Mutating a nanobody against a DUF7344 domain-containing protein

The target was a DUF7344 domain-containing protein from Halobacteriales.

Target sequence: MERPPASATMDLSLEDALDCLSNKRRRHTIDIVDASDEPLSLSAVAERVAARQYDVDRDAVTGKQRKAVYTGLYQAHMGKLTAVDAVAFDERAKVLEPAENTAGLAHTLRWLRTQFSGGQRERPRP

Starting nanobody, numbered sequentially along the chain: QVQLVETGGGLVQAGGSLRLSCAASGNTSGIYEMGWYRQAPGKQRELVAAITKRGVAIYADSVQGRFTISRDNAKNAVYLQMNSLTPEDTAVYFCNALVEDPGYPDGLADYWGQGTQVTVSS

Here is the predicted structure of the unmutated complex.
Amino acid sequence: MERPPASATMDLSLEDALDCLSNKRRRHTIDIVDASDEPLSLSAVAERVAARQYDVDRDAVTGKQRKAVYTGLYQAHMGKLTAVDAVAFDERAKVLEPAENTAGLAHTLRWLRTQFSGGQRERPRP
Amino acid sequence: QVQLVETGGGLVQAGGSLRLSCAASGNTSGIYEMGWYRQAPGKQRELVAAITKRGVAIYADSVQGRFTISRDNAKNAVYLQMNSLTPEDTAVYFCNALVEDPGYPDGLADYWGQGTQVTVSS
Repeated sequence: MERPPASATMDLSLEDALDCLSNKRRRHTIDIVDASDEPLSLSAVAERVAARQYDVDRDAVTGKQRKAVYTGLYQAHMGKLTAVDAVAFDERAKVLEPAENTAGLAHTLRWLRTQFSGGQRERPRP
Repeated sequence: QVQLVETGGGLVQAGGSLRLSCAASGNTSGIYEMGWYRQAPGKQRELVAAITKRGVAIYADSVQGRFTISRDNAKNAVYLQMNSLTPEDTAVYFCNALVEDPGYPDGLADYWGQGTQVTVSS
């Protein structure tokens, strides 16, 4: 019997979800991966996160900015993101793609932003 | 790999101009950014200007308004027009390319030219 999942509820504790969403780079990464129709290289994600973090167009992201974000995502954040299925990461290819909880966390994040006056400044860039 | 060859350095009087050129060759398809750094005697190498593949230029504060970086993607070349030169601009100027390399810990490999001397006399 092949049916779509019946539940929209994530198999993820509230505490773990809030911990994952507590960091701006992790939130940007979830949004970027959720919005993508294709797997994204870590380099592509780092560029898009850097654009948001430094408040610049993607075309203006410098190599220094991208290196800093790339290193931080790889060393500090990727383990936390994968542990809660916020993204899937292929270590050999250095590629990210959606995982079980990507869509649910992205949806939760969009809802959370509408509940706070500062949430609009964190909206994902195109 | 990528090889970088600088040309255009030399001796110039204060207030004068020079144009530096750097041509990239080899496996150039992954070049993310090119730029110019300089190193004066006894000082650390510092950024002068950088330019992205799409032509967005970034300048050090000390050269803003006097120097112009440009890029010819078809030739994999970068140019630095240096105007209103002062003795403080005297340094060895190095071409740099940042190249996509997922094997590097930060995702970009640095490549450097051998450098070209720029000397600005009073």

All structures and binding effects described here were computed, and none was measured.

The first variant carried Y32M in the nanobody's CDR1, where the tyrosine hydrogen-bonded to target E47 and lay against G63 and R66. Against its parent, the starting design, it was predicted to be a far poorer binder. It could not be placed reliably on the target, plausibly because methionine offered neither the ring nor the hydroxyl.

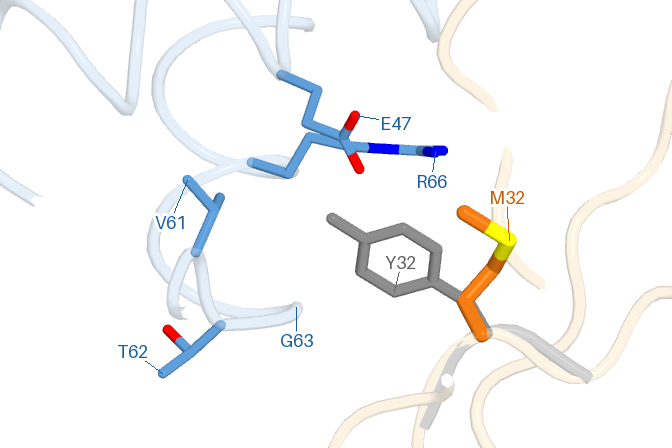
Y32M on the parent's pose near target E47, G63 and R66, with the old side chain gray, the new one orange and target residues blue. Here and below, any dashes link polar atoms that lie close in one sampled model; only those that persist from model to model count as bonds in the text.

L98V shortened a CDR3 leucine that rested on target G63. The computed verdict was much weaker binding, and no dependable binding mode emerged. Glycine leaves a helix backbone exposed, and valine may have been too short to cover it.

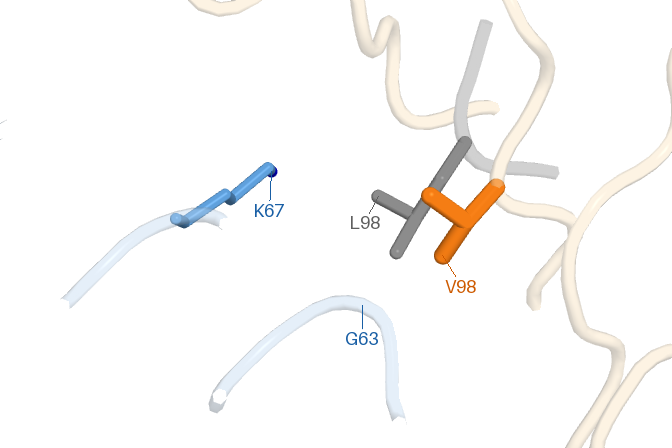
L98V beside target G63 and K67.

The next variant paired I58V in CDR2 with D106N in CDR3. I58 touched target T62, while D106 lay against target K67 and formed a salt bridge with it. Predicted binding was essentially unaffected, and the parent was retained. Both new residues kept their packing, but the salt bridge disappeared, suggesting that this charge pair contributed little.

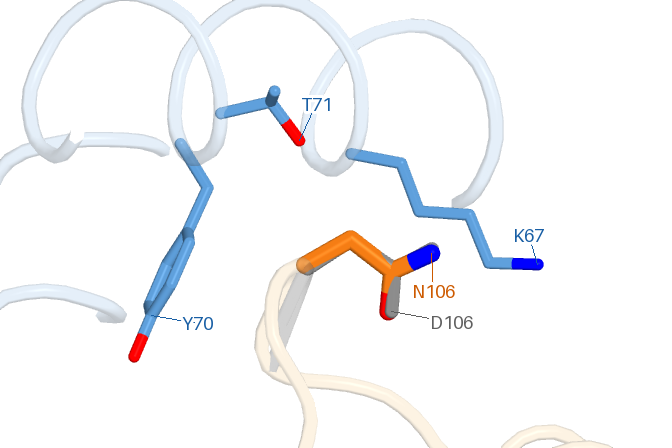
D106N beside target K67, Y70 and T71.

L108F enlarged a CDR3 leucine nestled against target G63, R66 and K67. This variant was modelled as a far weaker binder than the parent, and its position on the target was uncertain. The rigid ring probably did not fit the space that leucine filled.

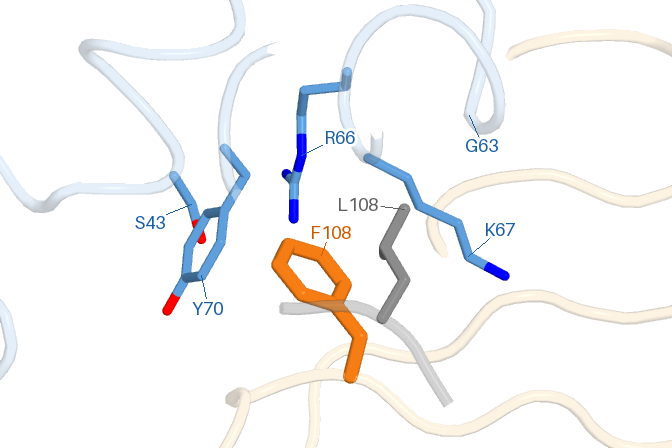
L108F on the parent's pose, near target G63, R66, K67 and Y70.

L108F was then combined with Y32A, altering two binder residues that covered target G63 and R66, one of which also bonded to E47. Together they brought a steep decline in predicted binding, with no well-defined complex. Shrinking residue 32 did not rescue the phenylalanine, although the alanine's own cost could not be separated out.

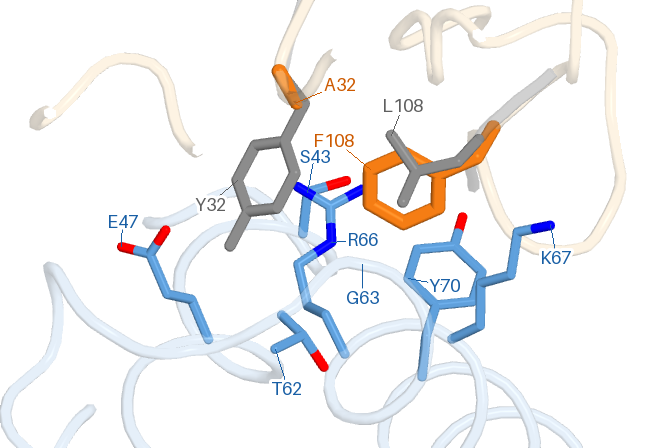
Y32A and L108F on the parent's pose, near target E47, G63, R66 and K67.

Y104S replaced a CDR3 tyrosine that only grazed target Y70. With this mutation the nanobody was expected to bind better, and the variant became the parent. Serine remained just as marginal to Y70, and binder D106 lost its salt bridge to target K67. The contacts did not explain the gain, but that bridge again looked dispensable.

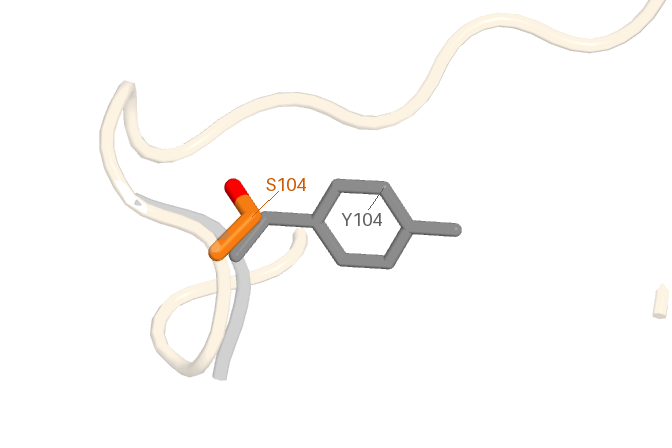
Y104S, with no target residue close enough to be drawn.

D110T removed the CDR3 carboxylate that still paired with target K67. Against the new parent, it was predicted to leave a much poorer binder. No trustworthy placement was found, which suggested that this salt bridge helped anchor the loop and that a neutral hydroxyl could not substitute.

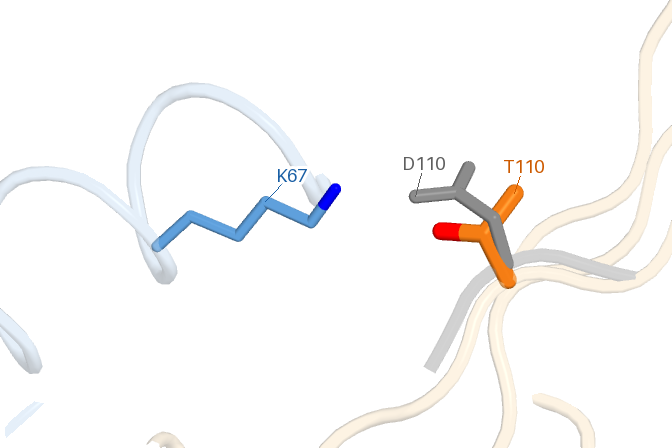
D110T on the parent's pose, beside target K67.

D106E added a methylene to the binder residue lying against target K67. The computed verdict was improved binding, and the mutation was carried forward with Y104S. Glutamate still leaned on K67 without a salt bridge. Elsewhere, binder T52 gained contact with target A60, and the backbone of binder P105 hydrogen-bonded to target T71. The longer side chain may have let the loops settle more closely onto the target.

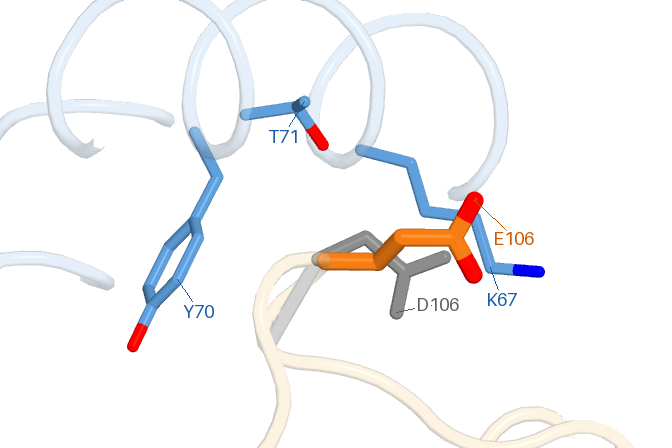
D106E beside target K67, Y70 and T71.

Another variant joined K53P in CDR2 to L108F. The lysine only brushed target E47, whereas the leucine sat against G63, R66 and K67. Predicted binding suffered badly, and the binding mode was unresolved. Proline may have strained CDR2, but L108F alone had already caused a large loss, so its partner could not be blamed with certainty.

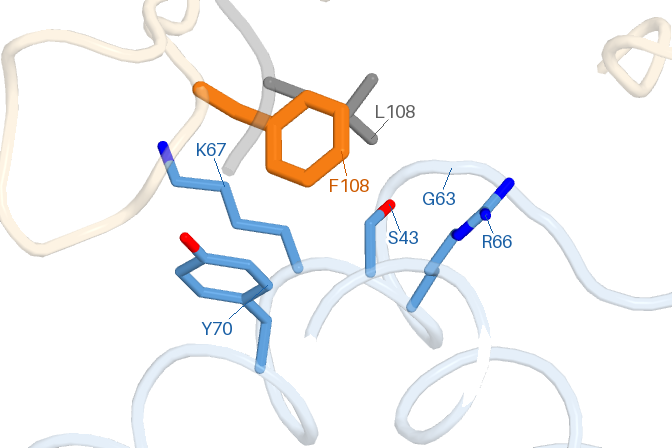
L108F among target G63, R66, K67 and Y70.

T52L in CDR2 came together with A109T in CDR3. T52 hydrogen-bonded to the backbone of target D59 and touched A60, while A109 had no persistent target contact. The variant was modelled as a stronger binder than the parent and replaced it. Leucine gave up the hydrogen bond but spanned target A60 and T62, as binder V56 lost contact with A60. T109 still made no lasting contact. Broader nonpolar packing at position 52 was a plausible reason, though neither mutation was tested alone.

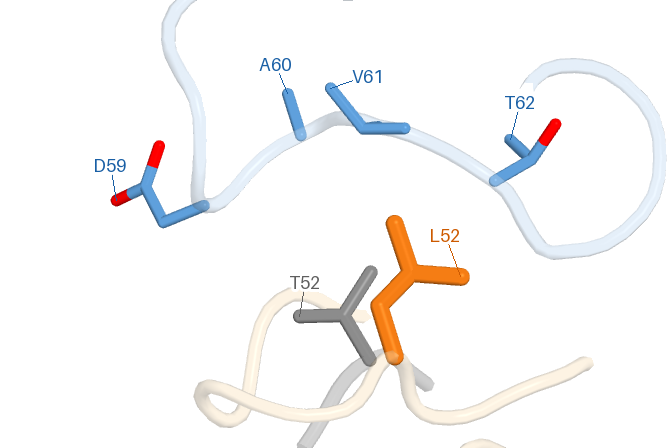
T52L beside target D59, A60, V61 and T62.

K53S and R54L removed adjacent positive charges from CDR2. K53 skimmed target E47, and in this parent R54 formed a salt bridge with E47 and lay on D59, close to the like charge of target R58. Introducing the pair gave a sharp decline in predicted binding and no reliable complex. Losing positive charge opposite two acidic residues probably outweighed any relief from R58, but the individual effects were not isolated.

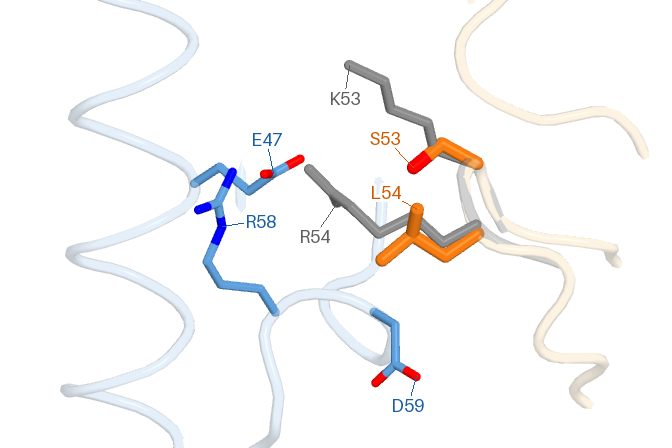
K53S and R54L on the parent's pose, near target E47, R58 and D59.

E106I put a branched hydrophobic side chain where the binder's glutamate rested on target K67. With it, the nanobody was expected to bind far worse. Isoleucine still touched K67, and binder P105 gained contact with target Y74, but the backbone of binder P102 lost its hydrogen bond to target Y70. Since aspartate, asparagine and glutamate had all been accommodated, the position seemed to need polarity more than charge.

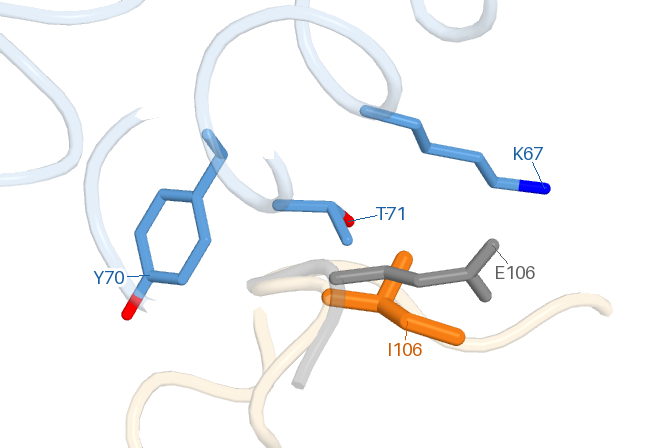
E106I beside target K67, Y70 and T71.

G107D added a side chain to a CDR3 glycine whose backbone hydrogen-bonded to target R66. Relative to the parent, it was predicted to make a far poorer binder. The aspartate formed a salt bridge with R66 and touched Y70, and the backbone of binder L108 gained a hydrogen bond to target K67. However, the original bond to R66 vanished, as did the backbone bonds from binder P102 and P105 to target Y70 and T71, and the contact of binder E106 with K67. Making room for aspartate apparently rearranged the loop at a cost the new charge pair could not repay.

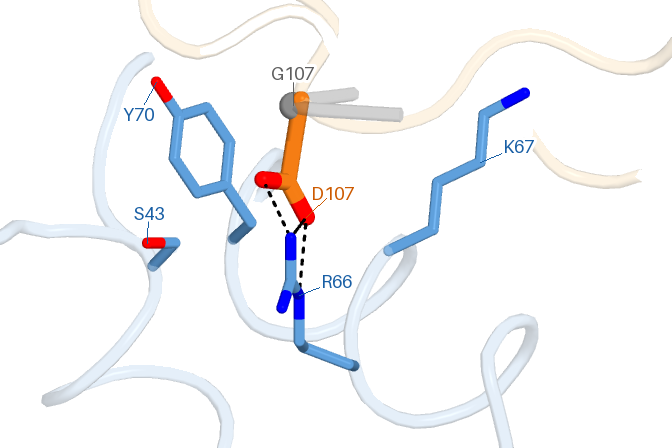
G107D among target S43, R66, K67 and Y70.

Y32F removed only the hydroxyl from the binder tyrosine that bonded to target E47 and covered G63 and R66. The computed verdict was weaker binding. The ring kept its packing, and salt bridges appeared from binder K53 to target E47 and from binder E106 to target K67, yet these seemed not to replace the lost hydrogen bond. The setback was milder than with methionine in the starting design, suggesting that ring and hydroxyl both contributed.

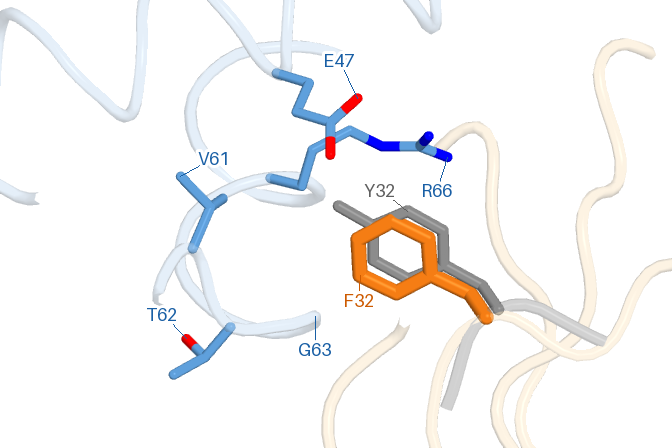
Y32F near target E47, G63 and R66.

E33L replaced a CDR1 glutamate that hydrogen-bonded to the backbone of target G63. Predicted binding suffered severely, and the nanobody had no convincing placement. A leucine side chain cannot accept a hydrogen bond, so it probably left a target backbone amide without a partner.

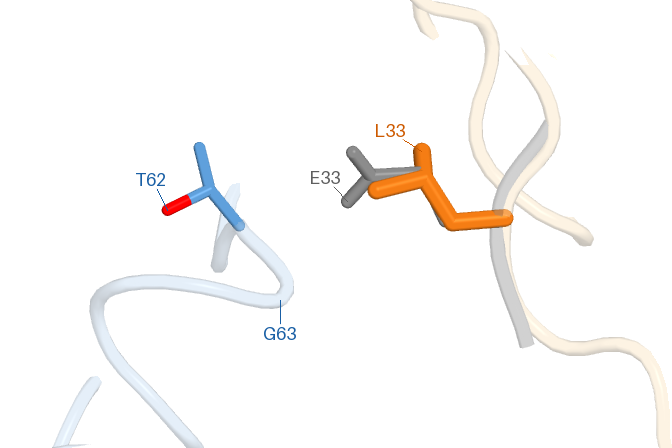
E33L on the parent's pose, beside target T62 and G63.

D110E lengthened the binder aspartate paired with target K67 while preserving its charge. This variant was modelled as a weaker binder than the parent. Glutamate made only glancing contact with K67, and the salt bridge was gone. Taken with D110T, this implied that the site needed both the charge and the shorter reach of aspartate.

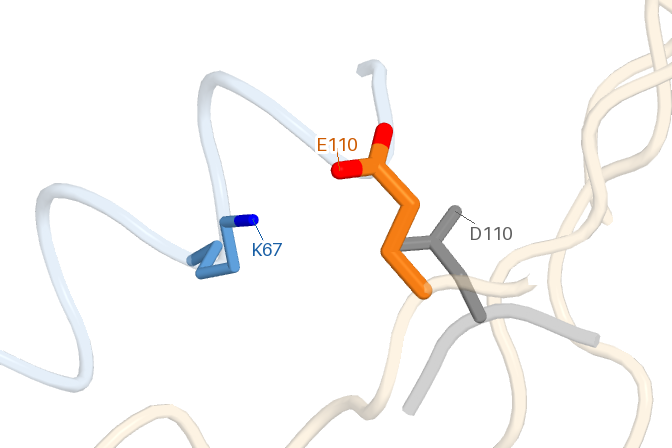
D110E beside target K67.

The best design overall carried T52L, Y104S, D106E and A109T. It was predicted to bind far better than the starting nanobody, and its interface was modelled with confidence.

Final sequence: QVQLVETGGGLVQAGGSLRLSCAASGNTSGIYEMGWYRQAPGKQRELVAAILKRGVAIYADSVQGRFTISRDNAKNAVYLQMNSLTPEDTAVYFCNALVEDPGSPEGLTDYWGQGTQVTVSS

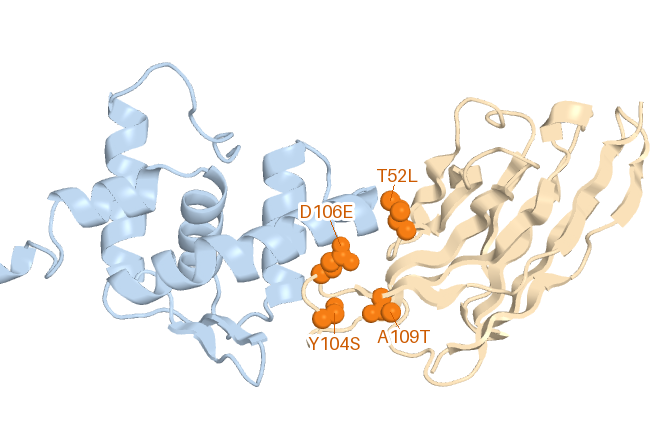
The whole final complex, with the target pale blue, the binder pale orange and the side chains that differ from the start as orange spheres.

The predictions favored a binder that fitted closely over the target's helical face at G63, R66 and K67. Binder Y32, L98 and L108 covered that surface, with tyrosine preferred for its additional bond to target E47, and leucine preferred to valine at 98 and to phenylalanine at 108. Acidic binder residues surrounded this patch: E33 met the G63 backbone, D110 paired with K67, and E100, which was never varied, paired with R66.

In CDR3, the predictions favored serine over tyrosine at 104, a polar residue at 106, preferably glutamate, and glycine at 107, with the loop's backbone bonded to target R66, Y70 and T71. In CDR2, they favored keeping positive charge near target E47 and D59, and leucine at 52 against target A60 and T62, although both lessons came from paired mutations. The changes to avoid were resizing the central leucines, making positions 33 or 106 hydrophobic, altering the charge or length of D110, and trading the loop's backbone hydrogen bonds for a new salt bridge.